# Substitutions in a minibinder against a pentapeptide repeat protein

The binder covers an exposed strand and the neighboring loops near the N terminus of its target, a pentapeptide repeat protein from Oscillatoriales. This surface offers backbone groups for strand pairing beside a patch of hydrophobic side chains.

Target sequence, possibly one domain of the protein: MKANGSKKSFFINLKGADLTNANLAGINLGKADLEHAIFEGANLQDADFSQVRNLRVSQIKQAVNWQSARYHQSLQQELGIANY

Starting minibinder, 94 residues: SMAAFLGFVQEVARLLGVSPEELREILEPIVEADDVEITIYIRPGKVKLVVKGEVPEAIVKEAAERLAKLVASQGYTSVTWALKPLGEPDDDDD

Modelled complex:
Amino acid sequence: MKANGSKKSFFINLKGADLTNANLAGINLGKADLEHAIFEGANLQDADFSQVRNLRVSQIKQAVNWQSARYHQSLQQELGIANY
Amino acid sequence: SMAAFLGFVQEVARLLGVSPEELREILEPIVEADDVEITIYIRPGKVKLVVKGEVPEAIVKEAAERLAKLVASQGYTSVTWALKPLGEPDDDDD
């Protein structure tokens, strides 16, 4: 039954997904699992990856505009971008 | 929660390279259920639609068939689906 505005949950599993050249500008993928996803040429301008899972530096650096996206703290440290 | 559904649709549509309006129309009958969970798995050439909740099987099957037609032009040649009760352990890769 509906409680607190209906319990509807939505998840995206992107393990191994081919996102080559995708326009992901401004996208928020929530807690999506991005293990082994391919981002070559994908546009990450202002994307919000702060809650995603299993994203690695090697995947991010294949994309364009990746420096402007948001990442959780541990990944920011690996990428060498300060969160001041 | 309708905002959460629409946001999810926008994100999935961008990932699949399809119209968010058409994707919303495909998934909307599923979210008419009171309590429902949708997980979309995107793999090279494959999409899987997993629904948990009290949703008629025919509704999920029809959504999967329409989804298959929508994503075919984007190189997804296999769309599968599963329907499970809420709270069922998730065996993602049946």

All structures and binding effects described here are computed, not measured.

In the starting design, the binder's first strand pairs with the target from Lys7 to Asn13, using the backbones of binder Val36, Ile38, Ile40 and Ile42. The binder's first helix lies across target Phe10 and Ile12 and reaches the target loop containing Leu24, Ile27 and Leu29. Its second helix meets target Lys8 and Phe10. Each step makes one or two substitutions in the running best, initially the starting design, and is compared with it.

## 1. Ile38 to Gln and Tyr41 to Trp

Changing Ile38 to Gln and Tyr41 to Trp is predicted to be neutral, and neither is kept. Gln38 preserves the backbone hydrogen bonds to target Ser9 and Phe11 and the contact with Phe10, while Trp41 still rests on target Asn13. Binder Leu15 loses target Leu19. The tolerance may reflect how much strand pairing relies on main-chain atoms.

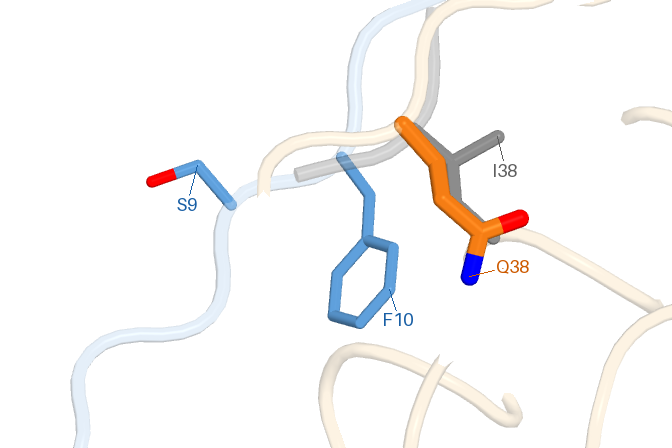
Binder Ile38 to Gln near target Ser9 and Phe10, with the old side chain gray, the new one orange and target residues blue. The close-ups each come from a single predicted structure, whose polar contacts are dashed; the text goes by what most predictions agree on, which may be fewer bonds.

## 2. Asp34 to Glu

Asp34 to Glu is expected to make little difference, so the running best stands. This loop residue trades hydrogen bonds from its backbone to target Ser6 and Lys8 for a main-chain pairing with target Lys7. The longer side chain keeps its charge and adds no contact.

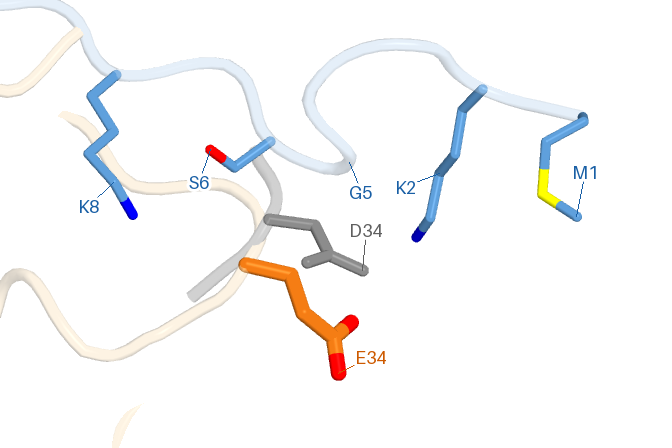
Binder Asp34 to Glu beside target Gly5, Ser6 and Lys8.

## 3. Ala4 to Met and Asp35 to Lys

Together, Ala4 to Met and Asp35 to Lys are predicted to leave binding about the same, and they are dropped. Met4 sits against target Phe10, as alanine does. At the start of the binder strand, Lys35 loses the hydrogen bond to the backbone of target Lys7 and only grazes that residue and Gly5. Binder Asp34 also loses its bond to target Ser6, suggesting that these peripheral bonds matter little or are compensated.

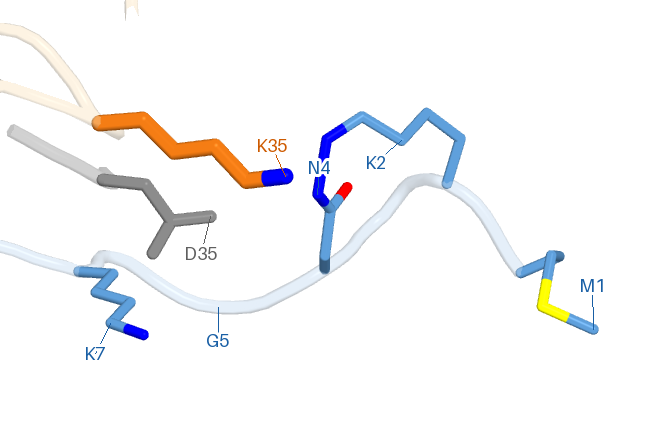
Binder Asp35 to Lys with target Asn4, Gly5 and Lys7.

## 4. Val31 to Glu

The predicted effect of Val31 to Glu is neutral, and valine stays. From the second helix, Glu31 retains the backbone bond to target Lys8 and the contact with Phe10, and adds packing and a salt bridge with that lysine. Binder Leu15 loses target Leu19. The cost of removing water from the charges may offset their attraction.

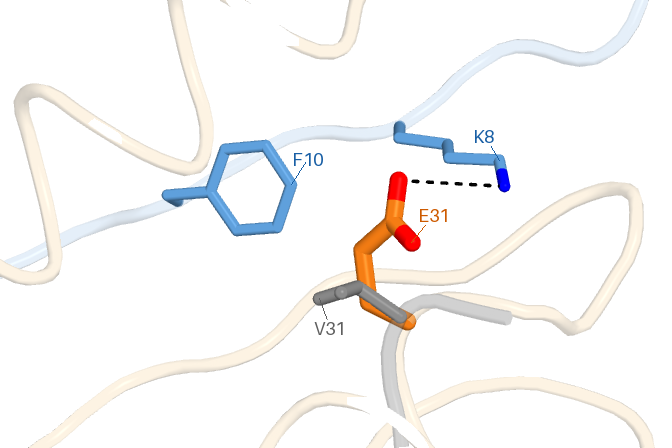
Binder Val31 to Glu next to target Lys8 and Phe10.

## 5. Glu11 to Arg

Glu11 to Arg is predicted to improve binding and enters the running best. On the first helix, glutamate lies against target Ile27, whereas arginine only brushes target Ile12 and Asn28. These contacts do not explain the gain, though the charge reversal might alter electrostatics within the binder or across the interface.

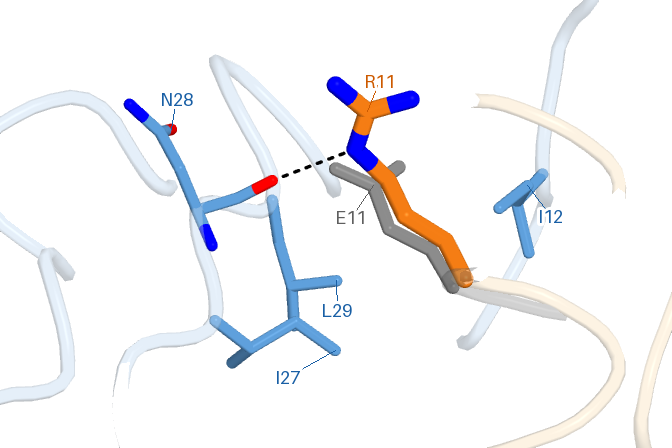
Binder Glu11 to Arg among target Ile12, Ile27, Asn28 and Leu29.

## 6. Ser1 to Val

With Ser1 to Val, the design is inferior by the score and is set aside. Serine at the binder's N terminus has no persistent partner on the target, while valine reaches target Lys8. The added contact does not account for the decline; a small polar residue may simply suit the start of the helix better.

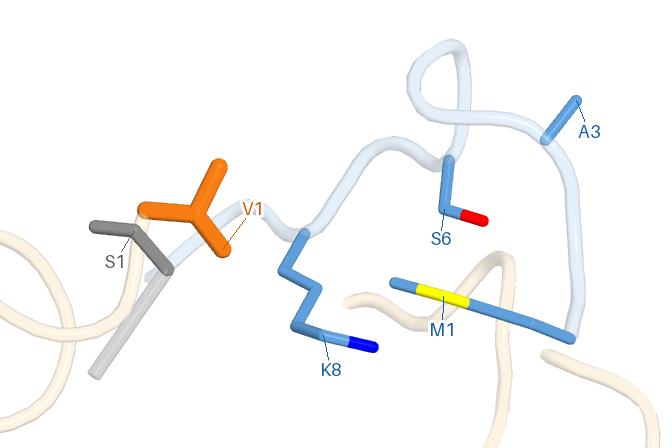
Binder Ser1 to Val near target Met1, Ala3, Ser6 and Lys8.

## 7. Asp34 to Glu

In the design carrying Arg11, Asp34 to Glu is predicted to be neutral and is not adopted. Its backbone keeps the bond to target Lys8 and adds bonds to target Ser6 and Lys7. More hydrogen bonding in this loop brings no evident advantage.

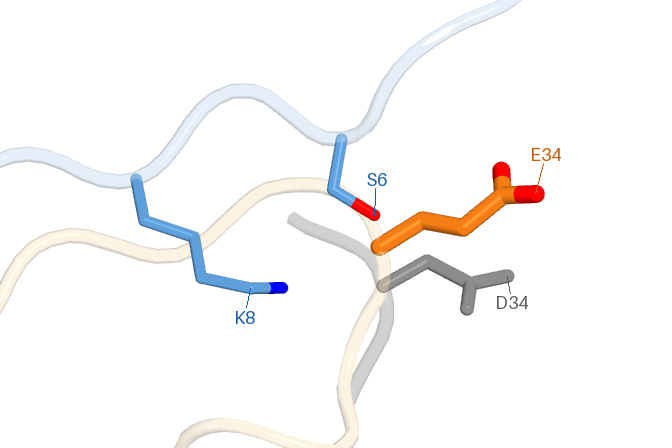
Binder Asp34 to Glu alongside target Ser6 and Lys8.

## 8. Arg14 to Lys and Val31 to Glu

Combining Arg14 to Lys with Val31 to Glu is predicted to stabilize the complex, and both are carried forward. On the first helix, Lys14 gives up the bond to the backbone of target Asn23, keeps the bond to Ala25 and the packing with Leu24, and gains Ile27. Glu31 again forms a salt bridge with target Lys8, while binder Asp34 loses its backbone bond to that lysine.

Lysine may fit the target loop by laying its methylene groups on hydrophobic residues while its amine reaches the backbone. However, Lys14 is never tested alone, and Glu31 alone is neutral in an earlier background, so the gain belongs to the pair.

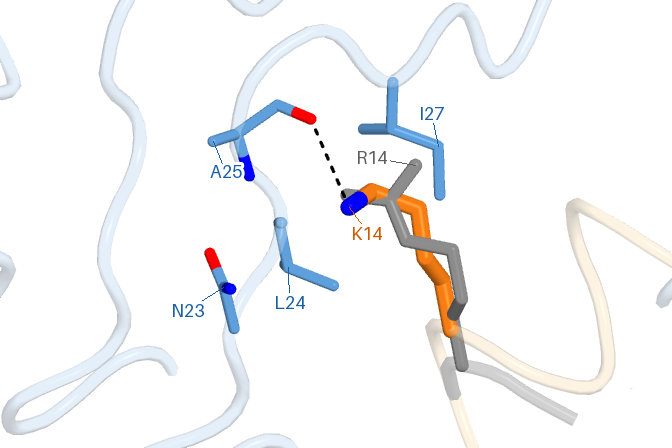
Binder Arg14 to Lys with target Asn23, Leu24, Ala25 and Ile27.

## 9. Asp34 to Arg and Tyr76 to Phe

Asp34 to Arg with Tyr76 to Phe is expected to hurt, and neither is retained. Arg34 preserves the backbone bonds to target Ser6 and Lys7 and adds packing against Ser6. In another binder loop, Phe76 loses tyrosine's faint contact with target Asp18. A positive charge near the lysine-rich target segment or the missing hydroxyl could be responsible; the contacts do not decide between them.

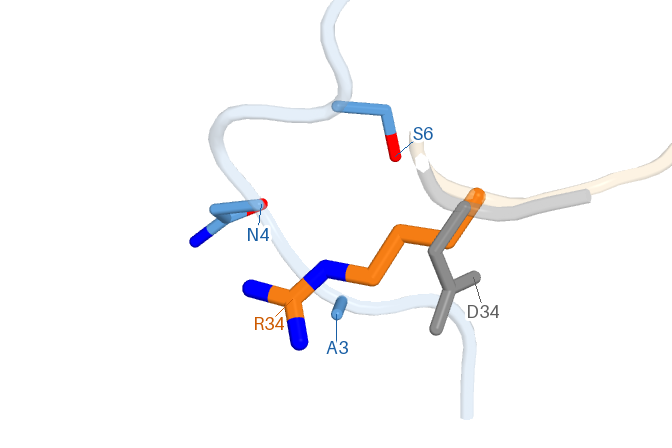
Binder Asp34 to Arg beside target Ala3, Asn4 and Ser6.

## 10. Pro44 to Asn

Pro44 to Asn is predicted to be deleterious, so proline remains. Just beyond the binder strand, proline rests against target Asp18, whereas asparagine only skims target Gly16. Binder Arg43 gains contact with Gly16 but loses its bond to the backbone of target Asn13. Proline's rigid ring may help position the end of the strand.

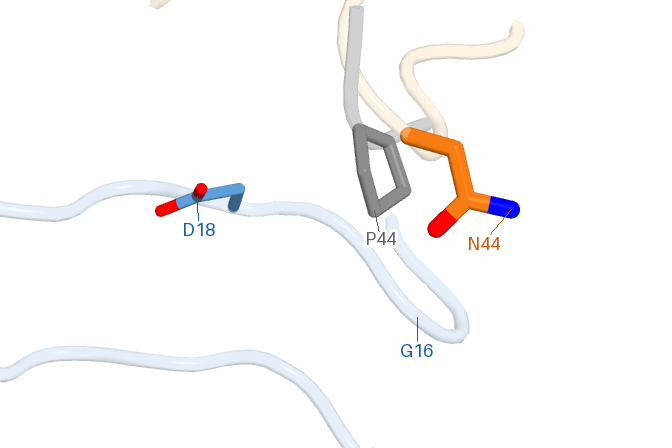
Binder Pro44 to Asn near target Gly16 and Asp18.

## 11. Phe8 to Val and Lys14 to Arg

Phe8 to Val together with Lys14 to Arg is predicted to impair binding greatly, and the pair is discarded. Val8 still meets target Phe10 and Ile12 but not Phe11. Arg14 bonds to the backbones of target Asn23 and Ala25 but lacks lysine's packing with Leu24 and Ile27.

Target Phe10 exchanges binder Ala4 and Glu31 for Val9, Val12 and Leu27, and the Glu31 salt bridge disappears. This suggests repacking around the space left by the aromatic ring, although either substitution could contribute to the loss.

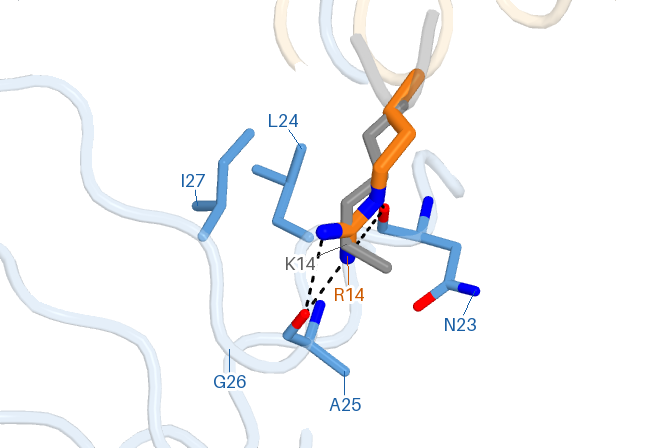
Binder Lys14 to Arg with target residues Asn23 through Ile27.

## 12. Lys14 to Tyr and Asp34 to Gln

The design with Lys14 to Tyr and Asp34 to Gln is far inferior by the score and is not kept. Tyr14 lies against target Asn23, Leu24 and Ile27, and its hydrogen bond moves from the backbone of Ala25 to that of Asn23. Binder Leu15 loses target Ile27. Gln34 keeps its backbone bonds and adds packing with target Ser6. The bulky ring may disturb the seating of the helix, but its effect is not isolated.

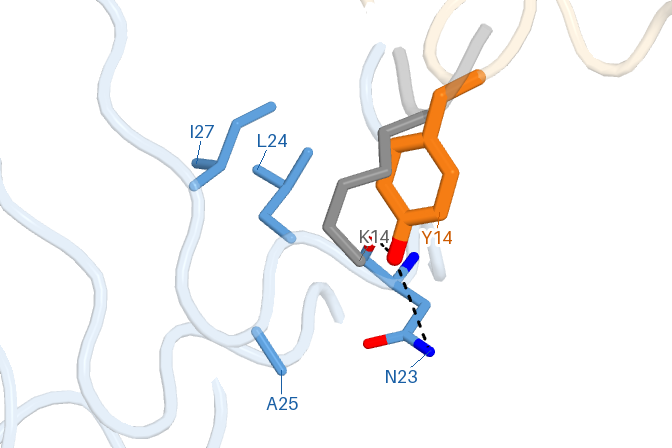
Binder Lys14 to Tyr beside target Asn23, Leu24, Ala25 and Ile27.

## 13. Arg11 to Val

Arg11 to Val is predicted to destabilize the complex strongly, and arginine stays. Valine maintains the contact that arginine makes with target Ile27 in the running best and adds target Ile12, so the contacts do not explain the drop. Valine's beta branch is poorly suited to helices, and both valine and the earlier glutamate lack a positive charge that may be useful here.

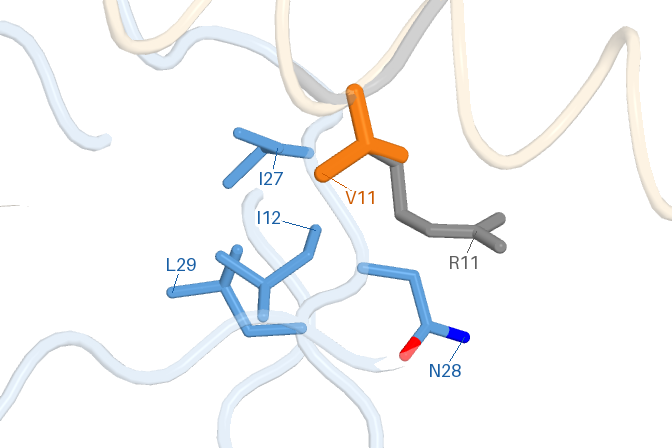
Binder Arg11 to Val among target Ile12, Ile27, Asn28 and Leu29.

## 14. Asp35 to Glu and Pro44 to Leu

Changing Asp35 to Glu and Pro44 to Leu is expected to hurt, leaving the running best unchanged. Glu35 touches target Lys7 but no longer bonds to its backbone. Leu44 meets target Asp18, as proline does. The result is consistent with a role for proline's rigidity, though the longer acid may share the cost.

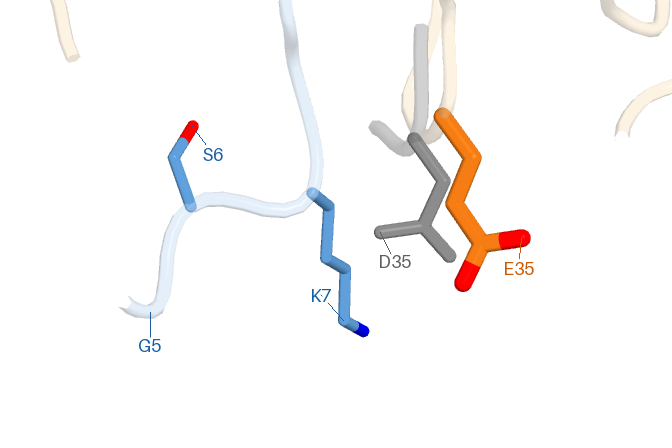
Binder Asp35 to Glu near target Gly5, Ser6 and Lys7.

## 15. Asp34 to Glu

With binder Lys14 and Glu31 now present, Asp34 to Glu is again predicted to be neutral, and aspartate is retained. Glu34 keeps the backbone bond to target Ser6 and packs against it, but loses the pairing with target Lys7. The two acids appear interchangeable despite their shifting contacts.

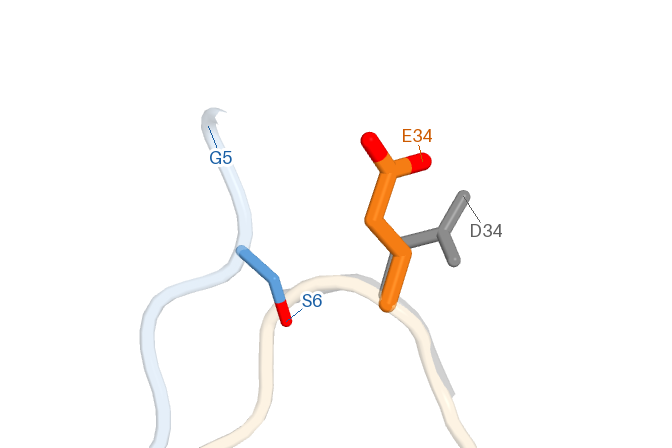
Binder Asp34 to Glu next to target Gly5 and Ser6.

## 16. Ile42 to Arg

Ile42 to Arg is predicted to be highly deleterious and is rejected. Strand pairing with target Asn13 survives, but packing with target Leu14 and Ala17 gives way to contact with Leu19 and a bond to the Asp18 backbone. Binder Leu15 loses target Leu19, and binder Arg43 loses its bond to the Asn13 backbone, while binder Asp34 gains one to target Ser6. A long, charged side chain probably fits this hydrophobic site poorly and displaces its neighbors.

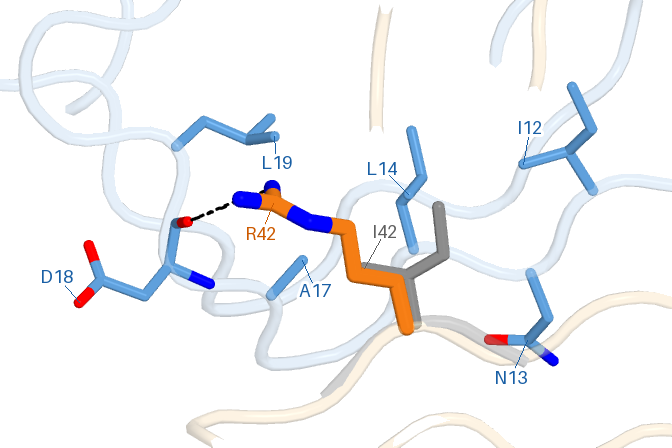
Binder Ile42 to Arg with target Asn13, Leu14, Ala17, Asp18 and Leu19.

## 17. Phe8 to Ile and Ile40 to Leu

Phe8 to Ile plus Ile40 to Leu is expected to hurt severely, so neither goes forward. Ile8 retains target Phe10 but loses Phe11 and Ile12. Leu40 keeps its strand bonds to target Phe11 and Asn13 and gains Phe10. As in step 11, binder Val9, Val12 and Leu27 meet target Phe10, binder Ala4 leaves it, and the Glu31 salt bridge breaks. The recurrence suggests that binder Phe8 organizes this region, though it is never changed alone.

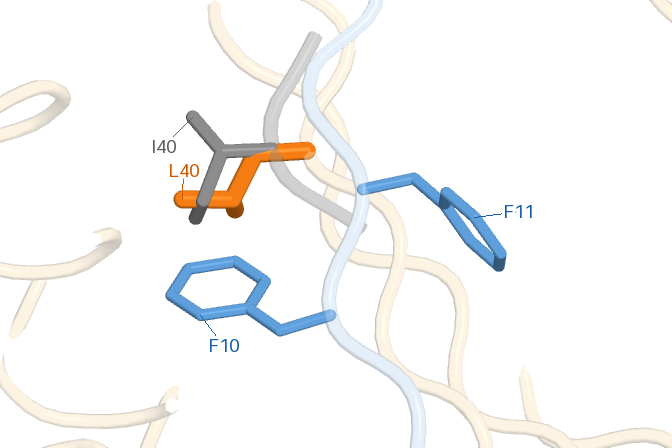
Binder Ile40 to Leu beside target Phe10 and Phe11.

## 18. Val36 to Ile and Ile42 to Ser

Val36 to Ile with Ile42 to Ser is predicted to impair binding sharply, and both are dropped. Ile36 keeps valine's contacts and adds target Phe10. Ser42 still pairs with target Asn13 but no longer reaches Leu14 or Ala17. Binder Asp34 exchanges its backbone bonds for a side-chain bond to target Ser6, and binder Arg43 loses packing with target Lys15. In light of step 16, lost hydrophobic packing at position 42 is a plausible contributor.

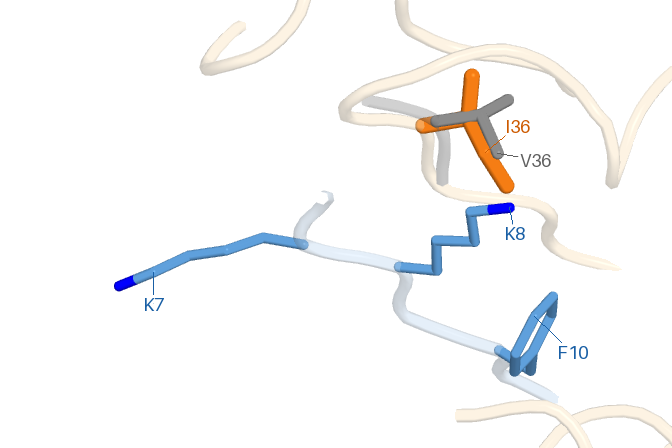
Binder Val36 to Ile near target Lys7, Lys8 and Phe10.

## The resulting design and the target's preferences

The overall best is the design from step 8, carrying Glu11 to Arg, Arg14 to Lys and Val31 to Glu. It is far superior to the start by the score, and its interface is predicted with confidence.

Final sequence: SMAAFLGFVQRVAKLLGVSPEELREILEPIEEADDVEITIYIRPGKVKLVVKGEVPEAIVKEAAERLAKLVASQGYTSVTWALKPLGEPDDDDD

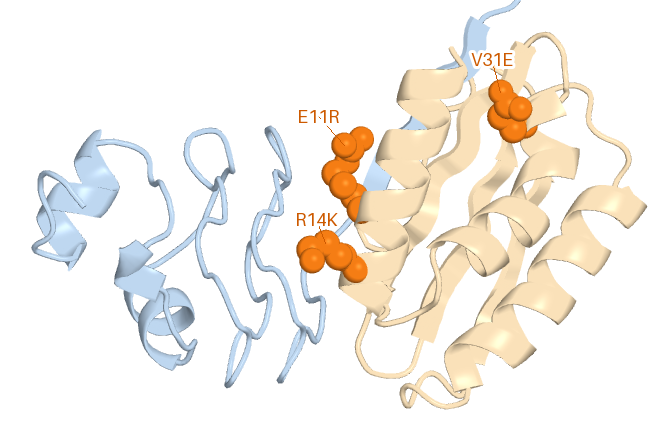
The whole final complex, with the target pale blue, the binder pale orange and side chains that differ from the start as orange spheres.

The predictions favor a binder that pairs with the target strand through positions 36, 38, 40 and 42 and covers the adjoining hydrophobic patch with a helix. That helix places aromatic Phe8 over target Phe10, Phe11 and Ile12, supported by aliphatic binder Val12 and Leu15. At the strand's end, hydrophobic Ile42 meets target Leu14 and Ala17, followed in the binder by hydrogen-bonding Arg43 and rigid Pro44.

Around this core, the predictions favor long, charged binder side chains: Arg11 beside target Ile27, and the combination of Lys14 on the target's Leu24 to Ile27 loop with Glu31 opposite target Lys8. Binder position 34 accepts either acid.

Valine at binder position 1 or 11, arginine at 42 and asparagine at 44 are each disfavored. Paired substitutions also caution, less directly, against shrinking Phe8 or placing tyrosine at 14, arginine at 34 or serine at 42. Preserving the hydrophobic core appears to matter more for predicted binding than adding contacts at its edge.